Side-chain swaps in a minibinder against a Bacteroidota DUF1801 protein

The starting design is a 91-residue helical minibinder that rests its second and third helices, and the loop between them, against a DUF1801 domain-containing protein from Bacteroidota. All structures and binding outcomes here are computer predictions, not measurements.

Target sequence: MNQDKEATHFIEKAGEEQREILKLLRNLIAQAVPEAKEQFKWNRPVYGTQKDFSYLQTAKNYVTLGFFNFKKVDDPKRLLEGTGKQMRHIKISKKEDIKAELFSTMLHQAAKQSGN

Starting binder: GEEEEEEEIRKELKAIFKEVIKALVEFANSRGPTLEELKILAKLADILFFIYEEFSDDDDDDDDMDEILEEALKVENKIKYFEFREERKRQ

Predicted complex (target, then binder):
């Protein structure tokens, strides 16, 4: 997976704990979906194949791992939150909140498209 | 005081930018815009997202911006679809 310069800047300027979480999530996305393209748009890192499937964002007290279409993703631990028609996200306040195997499966599912 | 007035102005500007982004992406997703108009609208929306973030404190962790982002992503997909169609017409 490529590393976008603006996405790198977004990650590097984050607060110290958030920056560590963002780096771990970026690496997890790269491992789960090696063919993904990282772009910076809508003021956040966005990850896509033929369609965008995930994004990273920060808030005051957490990092957001976002999914653009939650219906494609199994969420057995009920981690997905949000009010969008298709968008959901996971809030990650500390490194220990990163469920690497579960998140990798969810990212892989999110990146799959009908006809891929 | 001046701090209270500045906070009120900041909140008003934030709300205005949110409404402008919402209106912009709704128009872009309508049946009217051409491909060239869509590209301009998408660039404007992206700039407005950046400006909106400058008015948001890191304390603001809850808003309806996710719904607006969903509409903005539809604009981008619409541009890709039109570009694909234009490429096929030239081949």
């Amino acid at each position: 997976m490529n590393q976008d310069k603006e996405a790198t800047h977004f990650i590097e300027k984050a607060g110290e704990e958030q920056r560590e979480i963002l780096k771990l999530l970026r690496n997890l996305i790269a491992q789960a979906v090696p063919e993904a393209k990282e772009q910076f748009k809508w003021n956040r890192p966005v990850y896509g194949t033929q369609k965008d499937f995930s994004y990273l964002q920060t808030a005051k007290n957490y990092v957001t791992l976002g999914f653009f279409n939650f219906k494609k993703v199994d969420d057995p631990k009920r981690l997905l939150e949000g009010t969008g028609k298709q968008m959901r996200h996971i809030k990650i306040s500390k490194k220990e909140d990163i469920k690497a195997e579960l998140f990798s499966t969810m990212l892989h599912q999110a990146a799959k498209q009908s006809g891929n | 005081g001046e701090e209270e007035e500045e906070e009120e102005i900041r909140k008003e500007l934030k709300a205005i930018f949110k409404e402008v982004i919402k209106a912009l992406v709704e128009f872009a997703n309508s049946r009217g815009p051409t491909l060239e108009e869509l590209k301009i609208l998408a660039k404007l929306a992206d700039i407005l997202f950046f400006i909106y973030e400058e008015f948001s404190d890191d304390d603001d962790d809850d808003d309806d911006m996710d719904e607006i982002l969903e509409e903005a992503l539809k604009v981008e997909n619409k541009i890709k679809y039109f570009e694909f169609r234009e490429e096929r017409k030239r081949q």

Binder residues Ala45, Asp46, Phe49, Leu69, Ala72 and Leu73 gather around Trp42, on a target loop. The binder's Glu70 hydrogen bonds to the backbone of another target loop, at Lys85, Gln86 and Met87, and its Glu76 forms a salt bridge with target Lys41. Each step alters the incumbent, the best design up to that point.

Step 1. Once Phe50Thr is introduced, the predicted interaction between binder and target strengthens. At this helix 2 position, both the aromatic ring and the small, polar threonine only graze target Asn43. Elsewhere, binder Glu76 gains a hydrogen bond to target Trp42. Removing a bulky ring may let the helices settle differently, though the local contacts do not show why. Thr50 is carried forward.

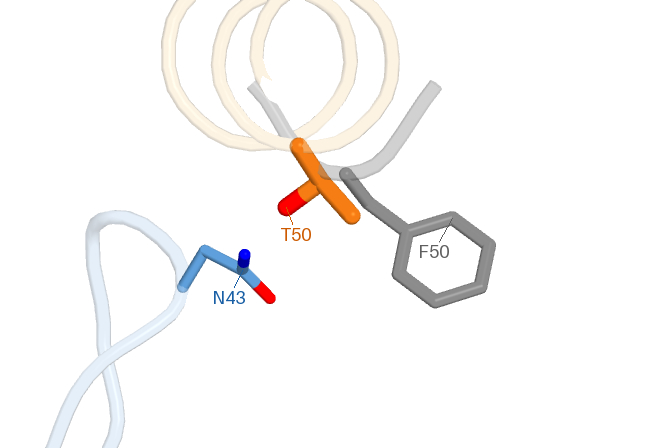
Phe50Thr beside target Asn43, with the old side chain in gray, the new one in orange and the target in blue. The close-ups each come from a single predicted structure, whose polar contacts are dashed; only those that persist from model to model count as bonds in the text.

Step 2. As long as Ala45His/Phe49Met is included, the binder is expected to underperform the incumbent. In helix 2, His45 lies against target Trp42 as alanine did, but Met49 only brushes the indole that phenylalanine packed against. Binder Asp46 and Glu76 also lose contacts with Trp42, despite new hydrogen bonds elsewhere. A looser fit around the tryptophan is a plausible cause, but either swap could be responsible.

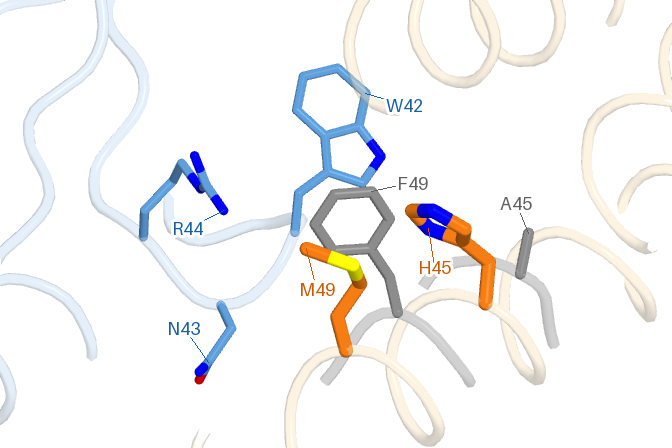
Ala45His/Phe49Met with target Trp42, Asn43 and Arg44.

Step 3. With Asp46Thr/Glu53Asp, predicted binding suffers. Binder Asp46 packed against target Lys41 and Trp42 and hydrogen bonded to the Trp42 backbone; threonine scarcely makes contact. Further along helix 2, Asp53 replaces packing on target Asn43 with hydrogen bonds to Asn43 and Gln57. These may not make up for the lost backbone bond, although the two swaps cannot be separated.

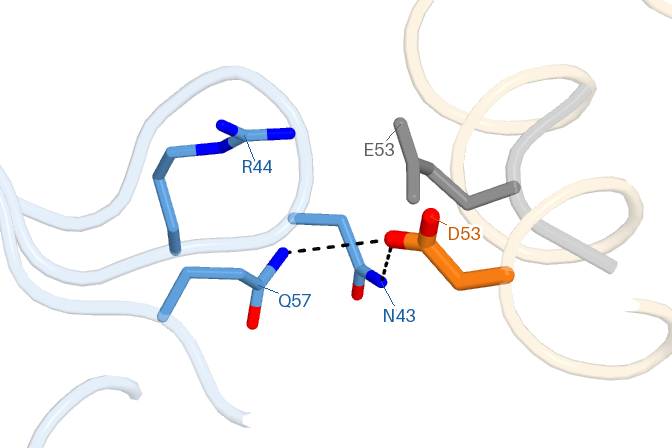
Glu53Asp with target Asn43, Arg44 and Gln57.

Step 4. Versus the incumbent, the Asn29Met/Glu87Ala variant is predicted to be the weaker binder. Neither position, in helices 1 and 3 respectively, touches the target steadily before or after. Binder Ala45 and Glu76 lose contacts with target Trp42 while others appear elsewhere, so any effect is presumably indirect.

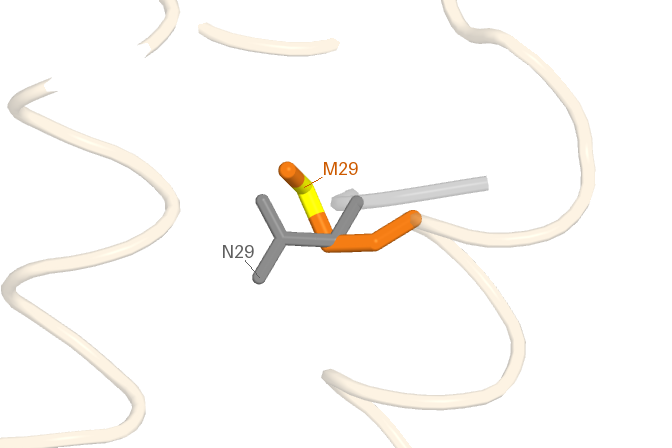
Asn29Met, with no target residue near enough to be drawn.

Step 5. Once Asp61Glu is introduced, the modelled interaction persists essentially unaltered. The aspartate, in the binder's loop, had no steady partner, whereas the longer glutamate reaches target Lys91. An exposed salt bridge from a flexible loop may repay little more than it costs in lost water and mobility. The swap is not kept.

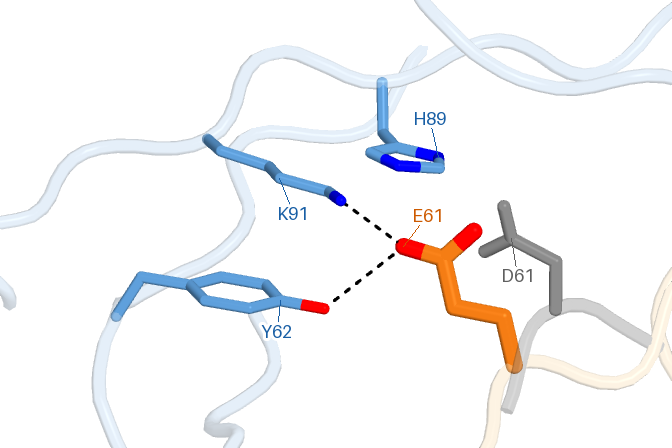
Asp61Glu with target Tyr62, His89 and Lys91.

Step 6. As long as Asp58Tyr/Glu76Gln is included, the binder is predicted to trail the incumbent. In the binder's loop, Tyr58 all but loses the aspartate's contact with target Lys60. In helix 3, neutral Gln76 still packs on target Trp42 but gives up the hydrogen bond to it and the salt bridge to Lys41. Both swaps remove an acid beside a target lysine, and either loss could matter.

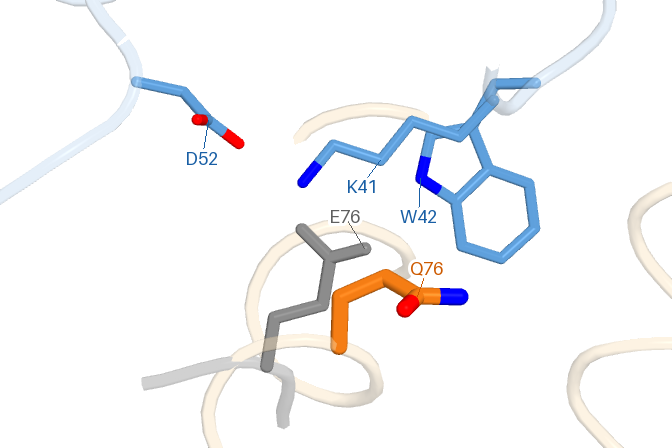
Glu76Gln with target Lys41, Trp42 and Asp52.

Step 7. With Glu70Lys, predicted binding suffers. From helix 3, the glutamate hydrogen bonded to the backbone of target Lys85, Gln86 and Met87, while lysine engages only Gln86. A carboxylate can accept bonds from a run of backbone NH groups and an ammonium group cannot, which probably explains the decline.

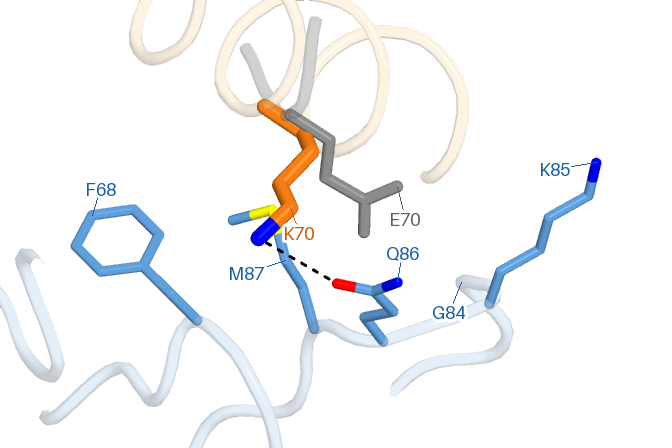
Glu70Lys with target Phe68 and the loop from Gly84 to Met87.

Step 8. Versus the incumbent, the Asp62Arg variant is predicted to be the stronger binder. At the start of helix 3, aspartate had no steady contact, but arginine reaches the backbone of target Thr58 and forms a hydrogen bond. Its length may help, as may a positive charge amid the binder's long run of aspartates. Arg62 joins the incumbent.

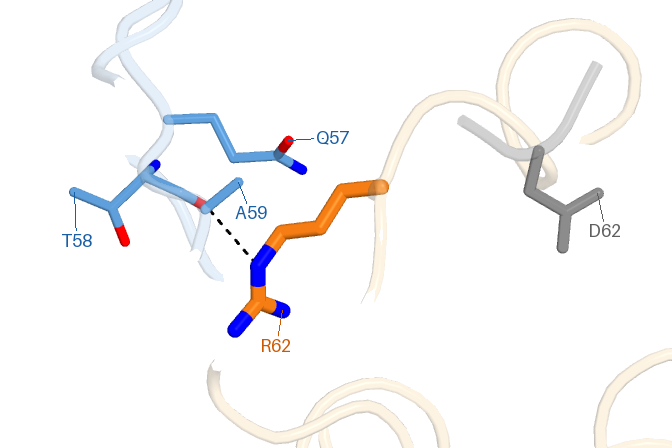
Asp62Arg near target Gln57, Thr58 and Ala59, with the old binder laid onto the new pose.

Step 9. Once Asp46Tyr is introduced, the computed interaction weakens. Tyrosine still packs on target Trp42 but lacks the hydrogen bond to its backbone, and binder Ala45 loses contact with the same residue. Together with the threonine of step 3, this suggests that position 46 needs a carboxylate to meet the backbone, and that a hydroxyl or added bulk is no substitute.

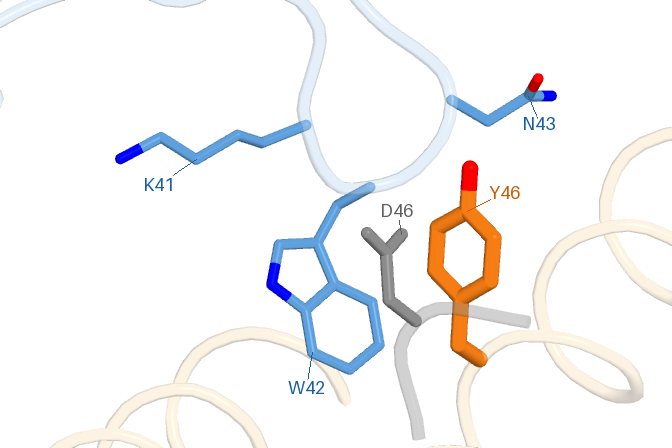
Asp46Tyr with target Lys41, Trp42 and Asn43.

Step 10. When Glu70Lys is included again, now alongside Arg62, the binder is expected to fall far behind the incumbent. The glutamate packed against target Gly84, Lys85 and Met87 and bonded to that loop's backbone. With lysine, the binder cannot be placed reliably, so no new contacts can be described. The result agrees with step 7 in pointing to Glu70 as an anchor.

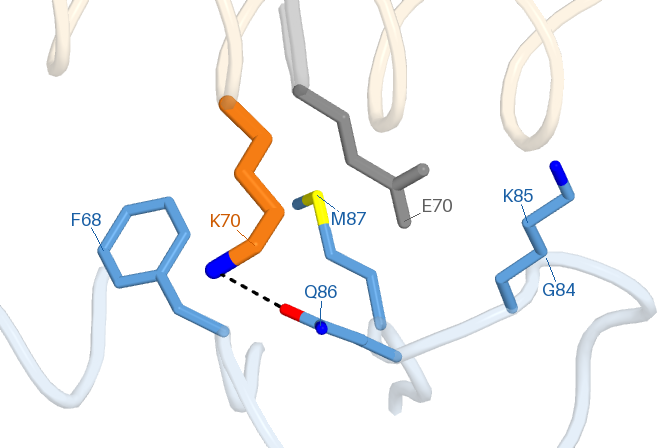
Glu70Lys with target Phe68, Gly84, Lys85, Gln86 and Met87.

Step 11. With Asp59Glu, predicted binding is about the same. Neither acid at this binder loop position holds a steady contact. Binder Arg62 loses its bond to the target Thr58 backbone at no evident cost, so that bond alone may not explain step 8. Asp59 stays.

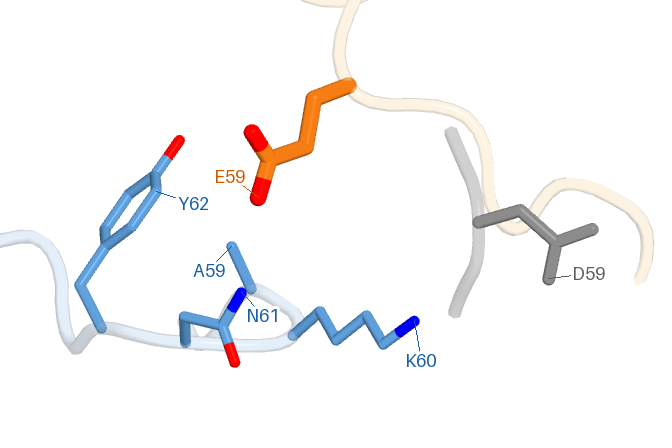
Asp59Glu near target Ala59, Lys60, Asn61 and Tyr62, with the old binder laid onto the new pose.

Step 12. Versus the incumbent, the Asp58Glu/Glu76Arg variant is predicted to be a much weaker binder. Asp58 lay against target Lys60, and Glu76 paired with target Lys41 and hydrogen bonded to Trp42; the variant has no dependable bound arrangement. Putting a positive charge opposite Lys41 is the likelier cause, though the loop swap cannot be excluded.

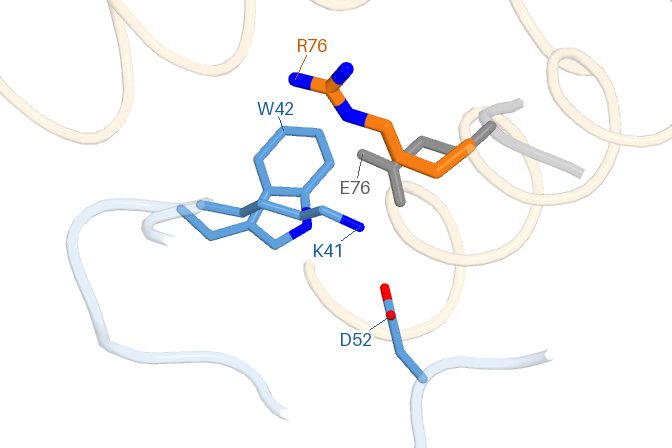
Glu76Arg with target Lys41, Trp42 and Asp52.

Step 13. Once Asp46Glu/Glu76Asp is introduced, the predicted interaction strengthens. Glu46 keeps the bond to the target Trp42 backbone and adds packing on Lys41. Asp76 packs less than glutamate but keeps the Lys41 salt bridge and the Trp42 hydrogen bond, while binder Lys80 gains a salt bridge with target Asp52. Retaining both charges while adjusting their reach may improve the fit, although neither swap is tested alone. Both are carried forward.

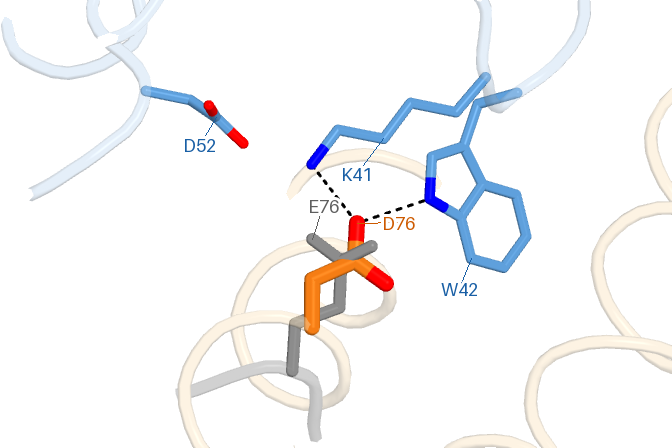
Glu76Asp with target Lys41, Trp42 and Asp52.

Step 14. As long as Ala42Ile is included, the binder is expected to underperform the incumbent. In helix 2, alanine hardly reached target Trp42, and isoleucine packs against it. However, binder Asp63 loses its packing and hydrogen bond with target Thr83. The branched side chain may nudge the binder out of position, so added contact with the tryptophan is not necessarily a gain.

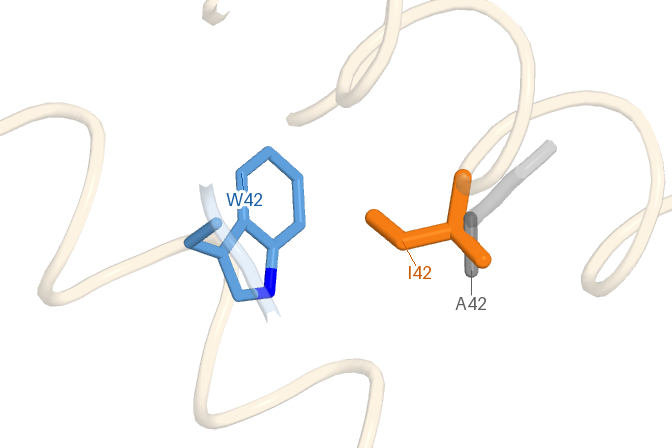
Ala42Ile with target Trp42.

Step 15. With Ala72Leu/Asn77Gln, predicted binding improves. In helix 3, Leu72 offers target Trp42 a larger nonpolar surface than alanine did, while Gln77, like asparagine, only skims target Lys51. Binder Leu73 now packs on Trp42, and binder Arg62 and Leu69 engage target Tyr55, although some helix 2 contacts lapse. Better burial of the indole is a reasonable inference, but the credit belongs to the pair. Both swaps enter the incumbent.

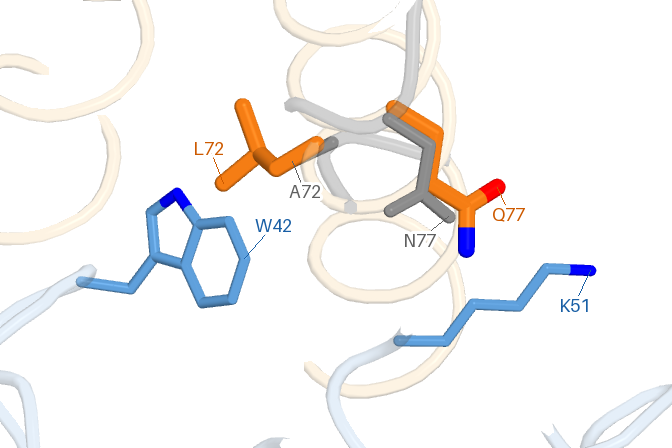
Ala72Leu/Asn77Gln with target Trp42 and Lys51.

Step 16. Versus the incumbent, the Glu19Ile/Asp57Lys variant is predicted to be the weaker binder. Position 19, in helix 1, stays away from the target. In the loop, Lys57 makes a backbone-to-backbone hydrogen bond with target Lys60 where aspartate had no steady contact, but neighbouring Asp58 loses its hold on target Ala59, Lys60 and Tyr62. The loop appears to shift unfavorably, though an effect of Ile19 remains possible.

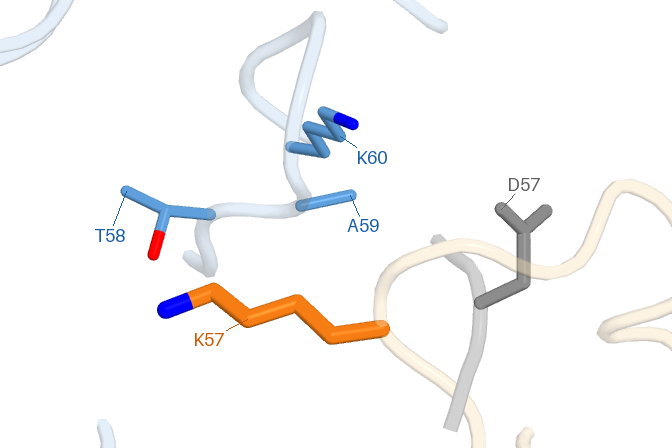
Asp57Lys near target Thr58, Ala59 and Lys60, with the old binder laid onto the new pose.

Step 17. Once Phe49Leu/Leu73Tyr is introduced, the modelled interaction weakens. Leu49, like methionine in step 2, largely loses the phenylalanine's packing on target Trp42. Tyr73 keeps the leucine's contacts with target Trp42 and Phe68 and adds a bond to the Asp52 backbone. Meanwhile, binder Arg62 and Asp63 lose hydrogen bonds to target Tyr55, His89 and Thr83. The missing ring at 49 or the extra bulk at 73 could be responsible.

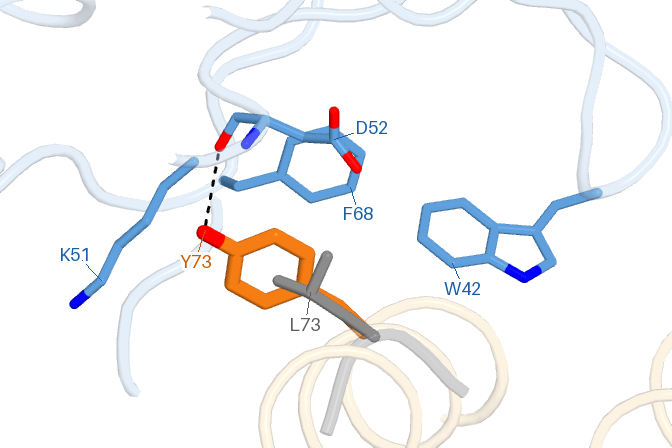
Leu73Tyr with target Trp42, Lys51, Asp52 and Phe68.

The best design overall is that of step 15, carrying Asp46Glu/Phe50Thr/Asp62Arg/Ala72Leu/Glu76Asp/Asn77Gln. It is predicted to bind far better than the starting design, and its interface is modelled with confidence.

Final binder: GEEEEEEEIRKELKAIFKEVIKALVEFANSRGPTLEELKILAKLAEILFTIYEEFSDDDDDRDDMDEILEELLKVDQKIKYFEFREERKRQ

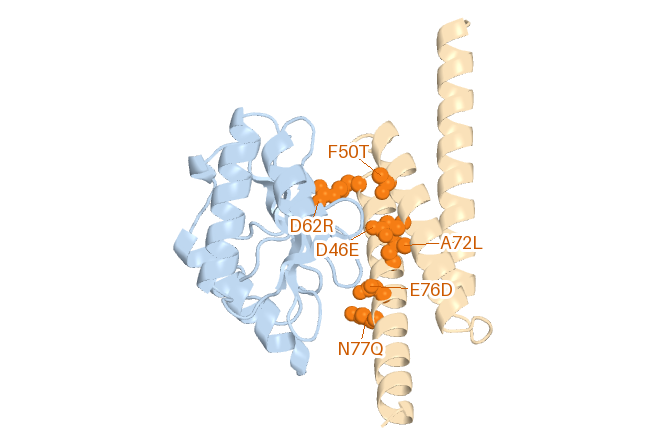
The final complex, with the target in pale blue, the binder in pale orange and the side chains that differ from the start as orange spheres.

The predictions favor a binder that surrounds target Trp42 with nonpolar side chains, here Phe49, Leu69, Leu72 and Leu73, and borders them with well-placed acids. Binder Glu70 meets the target backbone from Lys85 to Met87, an acid at binder position 46 bonds to the Trp42 backbone, and another at 76 pairs with target Lys41. Glutamate at 46 with aspartate at 76 is the preferred combination. Also favored are threonine over phenylalanine at binder position 50 and arginine at 62, which in the final model bonds to target Tyr55, Tyr62 and His89. In the binder's loop, Asp58 lies along the target from Ala59 to Tyr62, while lengthening the acids at 59 or 61 brings no clear gain.

The predictions argue most directly against lysine at binder position 70, tyrosine at 46 and isoleucine at 42. On the less certain evidence of paired swaps, they also disfavor removing or reversing the charge at 76, replacing the ring at 49 and disturbing the loop at 57 and 58.